Fitting a nanobody to a mixed surface of NsrR

This site asks a binder to handle several kinds of chemistry at once. Leucine, valine and tryptophan offer nonpolar surface, but they lie among acidic side chains, an arginine and loop backbone, all of which need polar partners if they are taken out of water. The target is the HTH-type transcriptional repressor NsrR from Streptomyces coelicolor, and the binder is a 125-residue nanobody.

Target sequence: MRLTKFTDLALRSLMRLAVVRDGDEPLATREVAEVVGVPYTHAAKAITRLQHLGVVEARRGRGGGLTLTDLGRRVSVGWLVRELEGEAEVVDCEGDNPCPLRGACRLRRALRDAQEAFYAALDPLTVTDLVAAPTGPVLLGLTDRPSG

Starting nanobody: QVQLQESGGGLVQAGGSLRLSCTTSGFLSSLSIISWFRQAPGEEREFVGEILLVSYNPRYADSVKGRFTISRDNAKNTFYLQMNSLKTEDTAVYYCARAEYKGNKEPRLEDYDPWGQGTQVTVSS

Here is the predicted structure of the unmutated complex.
């Protein structure tokens, strides 16, 4: 099972926002895009989705930027991944060309169980857990010059 | 409309364990908080613990931390309160209730709607 590039981008953006300390200036979308290593427009799309989920807040104007909300610090990573990936099954047995075994397929049931196990492993994690040492310090160091 | 129903109460010896269920019907938003409260005779309802639906990490009152665990089974639309190492002071009617998440503000008792009917837990010495 493989996360989409969009979900990976969204999670990494949240991780970068989670390491911002109280009193630090909020990040701009451009700064998030630079740290994650994606074009601005891709970061902007991910940020917009995260704002709609309520996990990121954006303030415009002078002194504005992106911050992780209280909800963003509390939500489950498993919940986030489900929201970002959608409810599609690992295999498509019900699409335009339905599998003749649907409803009785042992493979379909096994893959559904495996997919749930994947999300269940992520359910107890928060973004804050993901940026605990050593990951958080590394994320902060990515903007240092000369980081070489 | 959301409806909640508790079950699983009963009589148990001190030191024993009991698992309560809160079965939900109707739509729960992802920003719902499901909380457990308890009320001994002549006392006010006391917060026991809560779970925010988008979070997997429940929070507990200090009096029950380490002994009680909240969990959920999404397939059954059910929330559980696992009560271990029960003490006679845990004797109460236990309720589940729902509120909406409002940022850093903890819900007040009047913010909960609906409430379940309650289930009696009696811990004998």
């Amino acid at each position: 099972m493989r996360l989409t590039k969009f979900t990976d981008l969204a999670l990494r953006s949240l991780m970068r926002l989670a390491v911002v300390r109280d009193g630090d200036e909020p990040l701009a979308t451009r700064e998030v895009a630079e740290v994650v290593g994606v074009p601005y427009t891709h970061a902007a799309k991910a940020i917009t989705r995260l704002q709609h989920l309520g996990v990121v807040e954006a303030r415009r104007g002078r002194g504005g930027g992106l911050t992780l909300t209280d909800l963003g610090r509390r939500v489950s990573v498993g919940w986030l991944v489900r929201e970002l990936e959608g409810e599609a099954e690992v295999v498509d047995c019900e699409g335009d060309n339905p599998c003749p075994l649907r409803g009785a397929c042992r493979l379909r049931r096994a893959l559904r169980d495996a997919q749930e196990a994947f999300y269940a492993a992520l359910d107890p994690l928060t973004v804050t857990d993901l940026v605990a040492a050593p990951t958080g310090p590394v994320l902060l160091g990515l903007t240092d010059r000369p980081s070489g | 409309q959301v409806q909640l129903q508790e079950s699983g109460g009963g009589l148990v010896q001190a030191g024993g364990s009991l698992r309560l269920s809160c079965t939900t019907s109707g739509f729960l938003s992802s920003l719902s908080i499901i909380s457990w409260f308890r009320q001994a005779p002549g006392e006010e309802r006391e917060f026991v613990g809560e779970i925010l639906l988008v979070s997997y990490n429940p929070r507990y009152a200090d009096s029950v931390k380490g002994r009680f665990t909240i969990s959920r089974d999404n397939a059954k639309n059910t929330f559980y309160l696992q009560m271990n190492s029960l003490k006679t002071e845990d004797t109460a009617v236990y309720y589940c209730a729902r509120a909406e998440y409002k940022g850093n503000k903890e819900p007040r008792l009047e913010d909960y709607d609906p409430w379940g009917q309650g289930t009696q837990v009696t811990v004998s010495s």

The structures and binding outcomes here are all predictions, with no measurements behind them. Numbering runs sequentially along each chain and follows no antibody scheme.

In the starting model, the nanobody's CDR2 lies along target Arg74, Val75 and Ser76, with binder Glu50 forming a salt bridge to the arginine. CDR1 rests on target Leu71 and Trp79, while CDR3 reaches Asp70 and Leu71. Each variant is made from the current lead, the best design up to that point, and judged against it.

Variant Ser55Gln, assessed against the target, shows a large loss in predicted affinity. Ser55 in CDR2 hydrogen bonds to the backbone of target Arg74, and with glutamine there the binder has no reliable placement. Glutamine can also donate a hydrogen bond, so the likely trouble is its length, this close to the target's main chain. The starting design stays.

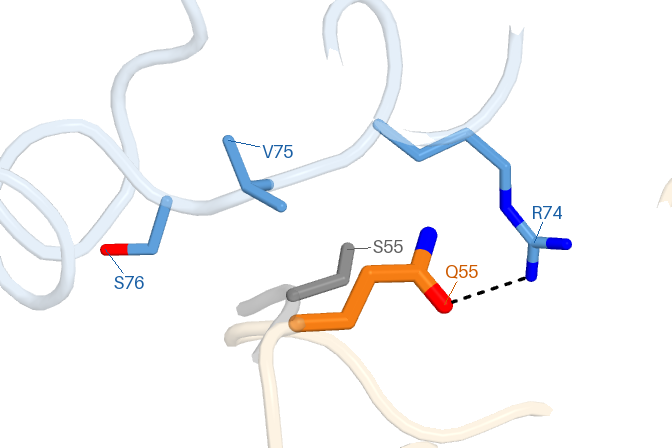
Ser55Gln beside target Arg74, Val75 and Ser76, with the old side chain in gray, the new one in orange and target residues in blue. Here and below, any dashes link polar atoms that lie close in one sampled model; only those that persist from model to model count as bonds in the text.

Once Leu52Glu is made, the binder is expected to grip the target far more loosely than the current lead does. Leu52 in CDR2 lies against target Arg74, and the variant yields no trustworthy complex. An acid beside an arginine looks attractive, but binder Glu50 already supplies one. Another probably crowds the negative charge while giving up nonpolar packing, and leucine is retained.

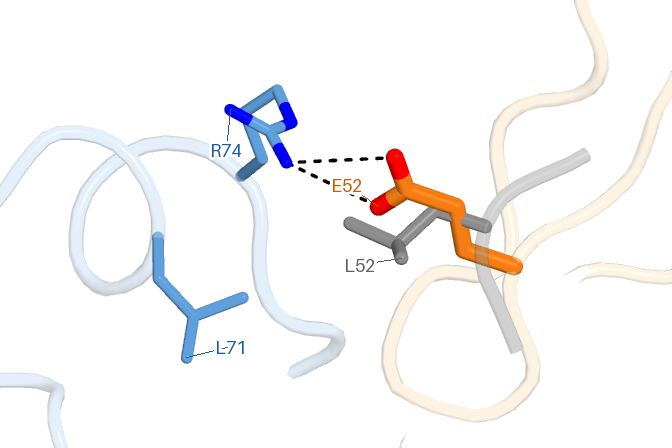
Leu52Glu, shown with target Leu71 and Arg74.

The Asn57Pro variant's affinity is estimated to be much lower than that of the current lead. Asn57 in CDR2 only grazes target Pro124 and Thr126, yet after the edit the binding arrangement is uncertain. Such light contacts hardly explain the loss. More plausibly, proline's restricted backbone and missing amide hydrogen disturb the shape of CDR2, and the edit is dropped.

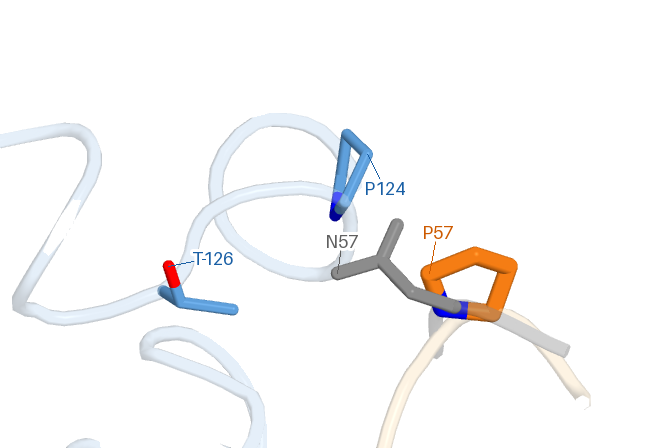
Asn57Pro, shown with target Pro124 and Thr126.

Introduced into this binder, Val54Ala is a large improvement for predicted binding. Like valine, alanine at this CDR2 position sits against target Val75 and Trp79 and makes a main-chain hydrogen bond with Ser76. The differences appear elsewhere: binder Ser30 gains a hydrogen bond to Trp79, and Leu31 now reaches the same ring. In CDR3, Asn104 trades packing against target Asp70 for a hydrogen bond to Glu57, and Tyr101 loses its hydrogen bond to Asp70. The smaller side chain seems to let CDR1 settle against the tryptophan. This variant becomes the current lead.

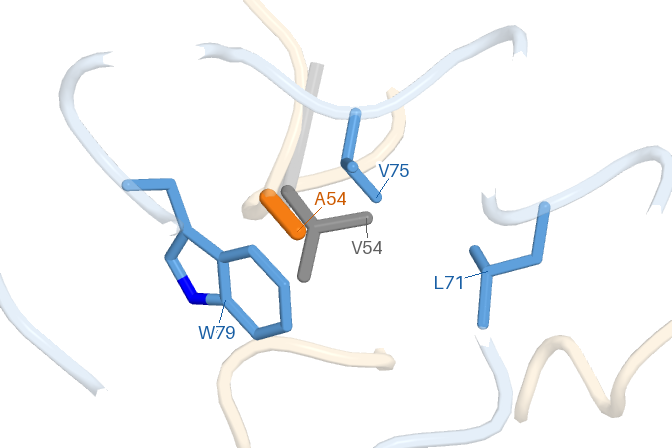
Val54Ala, shown with target Leu71, Val75 and Trp79.

So, Ser55Gly versus the current lead: the variant is predicted to bind tighter. The serine's hydrogen bond to the backbone of target Arg74 disappears, and glycine merely brushes Arg74, Val75 and Ser76, so the contacts do not account for the gain. Taken with the glutamine result, it suggests that room or backbone freedom matters more here than that bond. Gly55 is carried forward alongside Ala54.

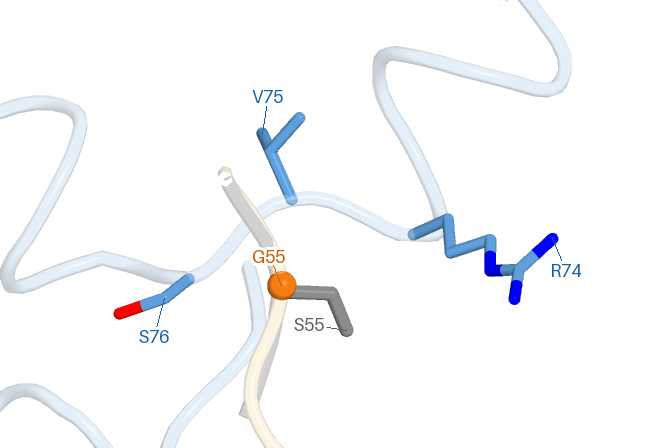
Ser55Gly, shown with target Arg74, Val75 and Ser76.

The short version for Ser30Asp is that predicted binding is about the same. In CDR1, aspartate keeps both the packing and the hydrogen bond that serine makes with target Trp79, but it also brings a negative charge near target Glu83. Any benefit from a charged acceptor may be offset by that repulsion. The current lead keeps its serine.

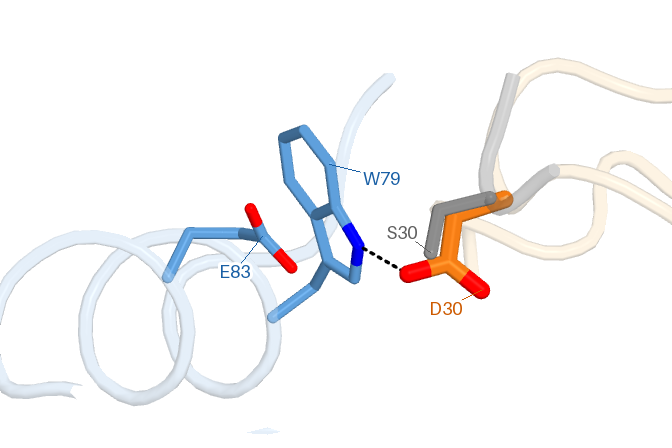
Ser30Asp, shown with target Trp79 and Glu83.

Variant Leu31Ile, assessed against the target, shows essentially no change in computed affinity. Leucine in CDR1 rests on target Leu71 and Trp79, whereas isoleucine, branched nearer the backbone, only skims Leu71. Meanwhile binder Tyr101 picks up packing against target Asp70, which may compensate. Leu31 stays in place.

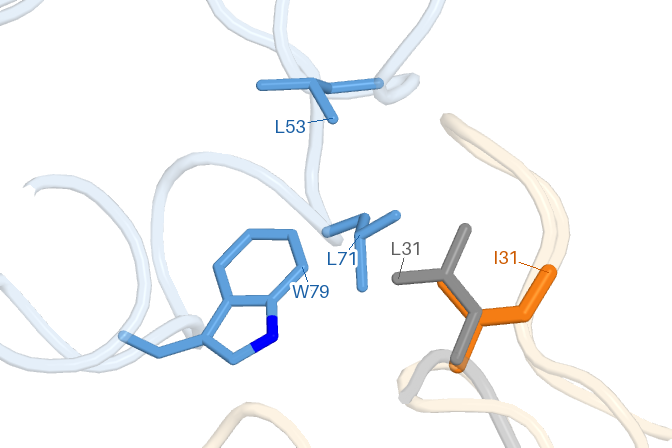
Leu31Ile, shown with target Leu53, Leu71 and Trp79.

Once Ala54Pro and Glu106Arg are made together, the binder is expected to hold the target far more loosely than the current lead does. Ala54 pairs its backbone with target Ser76 and contacts Val75 and Trp79, while Glu106 in CDR3 sits at the fringe of target Arg74. The variant cannot be placed with any certainty. Proline could spoil the backbone pairing, and the new arginine could repel Arg74, but their effects cannot be separated. Neither edit is kept.

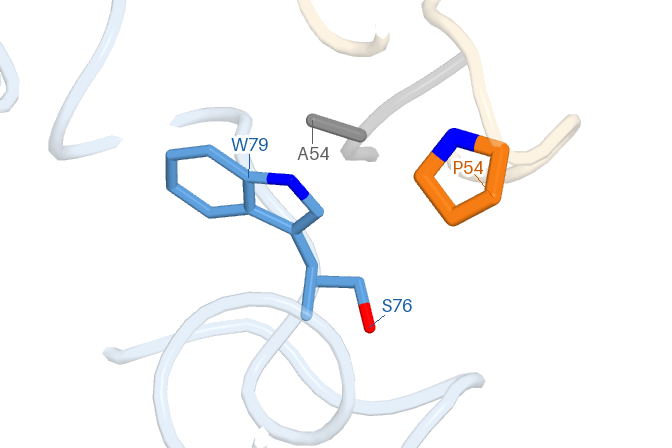
Ala54Pro with target Ser76 and Trp79, the old binder laid onto the new pose.

With Tyr56Val and Glu106Tyr, affinity is estimated to be higher than that of the current lead. Tyr56 in CDR2 lies on target Asp123 and Pro124; valine instead fits against Ser76, Pro124 and Thr126 and makes a main-chain hydrogen bond with Arg74. Position 106 stays peripheral, its tyrosine just reaching target Asp70 and Arg74.

Around these edits, binder Arg59 gains a salt bridge to target Asp70, and Tyr101 hydrogen bonds to Asp70 and Arg74 in place of packing against the arginine. Binder Ala54 loses its packing with Val75, and Gly103 its backbone bond to Leu71. Valine favors an extended backbone and may help CDR2 pair with the target, though neither edit is tested alone. Both are carried forward.

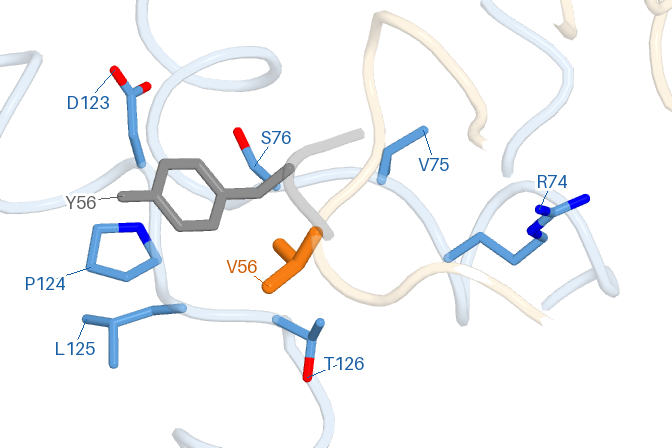
Tyr56Val, shown with target Arg74 through Ser76 and Asp123 through Thr126.

Introduced together, Ile33Val and Lys102Gly are a setback for predicted binding. Ile33 in CDR1 lightly touches target Arg74, and valine makes no lasting contact. Lys102 in CDR3 has no consistent partner, while glycine grazes target Leu71. Nearby, binder Tyr101 goes from hydrogen bonding with Arg74 back to packing against it, Gly103 regains its backbone bond to Leu71, and Asn104 leaves target Gly54 and bonds to the backbone of Asp70. This exchange gives no clear cause, although a more flexible CDR3 or poorer packing at position 33 could contribute. The current lead is unchanged.

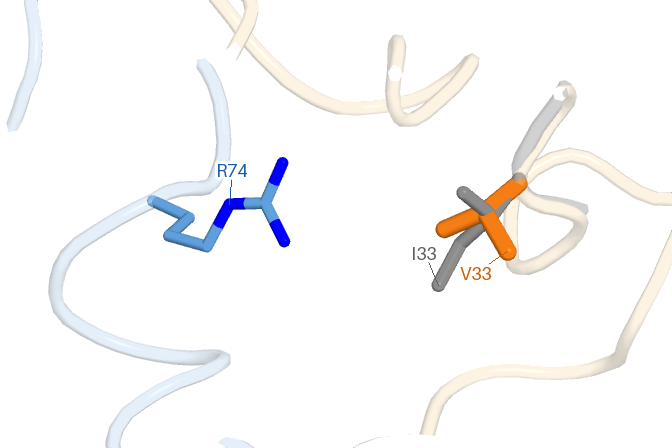
Ile33Val, shown with target Arg74.

So, Gly55Glu versus the current lead: the variant is predicted to bind far more weakly. Glycine sits lightly against target Arg74, Val75 and Ser76, and with glutamate no convincing complex emerges. The nearby positive charge does not rescue it. As with glutamine, a long side chain probably has nowhere to go, and Gly55 remains.

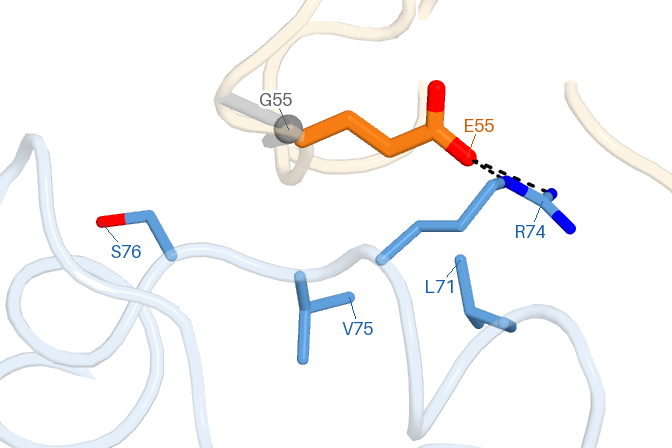
Gly55Glu, shown with target Leu71, Arg74, Val75 and Ser76.

The short version for Arg59Asp is that worse binding is expected. Arg59 in CDR2 forms a salt bridge with target Asp70 and lies against Arg74 despite their like charges. Aspartate gives up those contacts for a salt bridge to Arg74, and binder Asn104 loses its packing against target Gly54. Arginines can stack when acids nearby balance their charge, so the original arrangement may be worth more than another acid beside a residue that binder Glu50 already serves. Arg59 is kept.

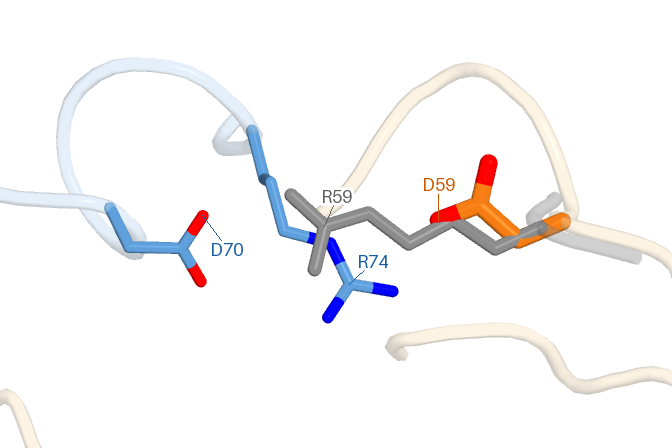
Arg59Asp, shown with target Asp70 and Arg74.

Variant Ala54Val, which restores the starting residue, shows a large loss in modelled affinity. Valine preserves the backbone bond with target Ser76 and the contact with Trp79. However, binder Ser30 loses both its hydrogen bond and its packing with Trp79, and Leu31 comes away from target Leu71. This mirrors Val54Ala and supports the inference that bulk at position 54 holds CDR1 off the target. Alanine stays.

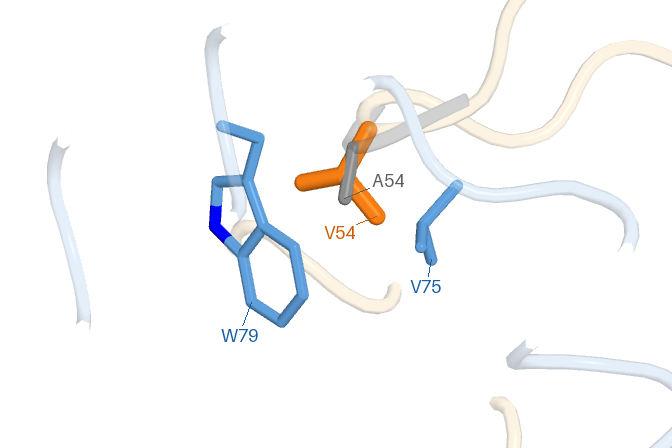
Ala54Val, shown with target Val75 and Trp79.

Once Leu52Trp and Gly55Trp are made, the binder is predicted to grip far more loosely than the current lead does. Leu52 rests against target Arg74, with Gly55 skirting Arg74 through Ser76, and the tryptophans leave no dependable binding geometry. Overcrowding is the likely reason and agrees with the other results at position 55, but the share due to position 52 is unknown. Both edits are set aside.

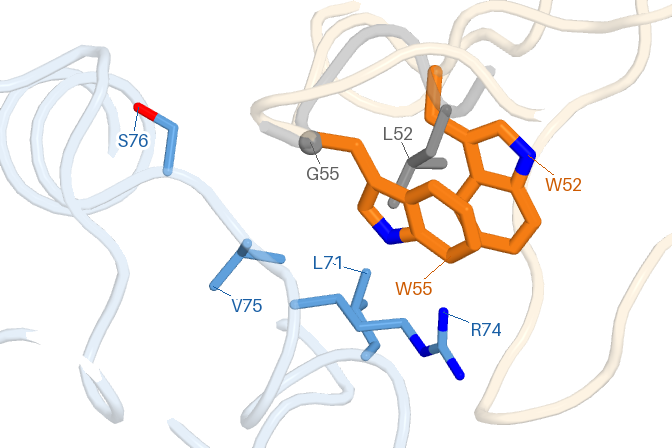
Gly55Trp and Leu52Trp, shown with target Leu71, Arg74, Val75 and Ser76.

The best design overall carries Val54Ala, Ser55Gly, Tyr56Val and Glu106Tyr. It is predicted to bind far better than the start, and its interface is modelled with confidence.

Final nanobody: QVQLQESGGGLVQAGGSLRLSCTTSGFLSSLSIISWFRQAPGEEREFVGEILLAGVNPRYADSVKGRFTISRDNAKNTFYLQMNSLKTEDTAVYYCARAEYKGNKYPRLEDYDPWGQGTQVTVSS

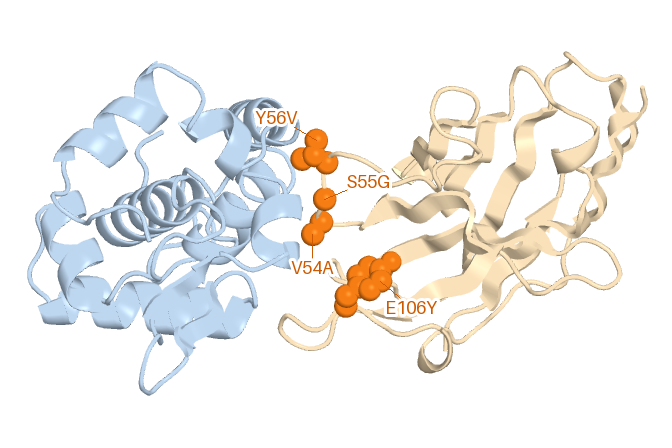
The whole final complex, with the target in pale blue, the binder in pale orange and the side chains that differ from the start as orange spheres.

For this face of NsrR, the predictions favor a compact CDR2 whose backbone pairs with target Arg74 and Ser76. That means alanine at binder position 54 and glycine at 55, with valine at 56 supported only in combination with Tyr106. Around target Arg74 they favor mixed chemistry: nonpolar packing from Leu52, and an arginine at 59 that also reaches target Asp70. The acid of Glu50 and the hydrogen-bonding side chains of Tyr101 and Asn104 complete the polar side of the modelled interface, though none of these is varied.

In CDR1, the predictions accept a small hydrogen-bonding residue at 30, serine or aspartate, against target Trp79, and an aliphatic one at 31, leucine or isoleucine, near Leu71. They argue against long side chains at 55, valine at 54, proline at 57, and acids at 52 or 59, however inviting the positive charge of Arg74 looks.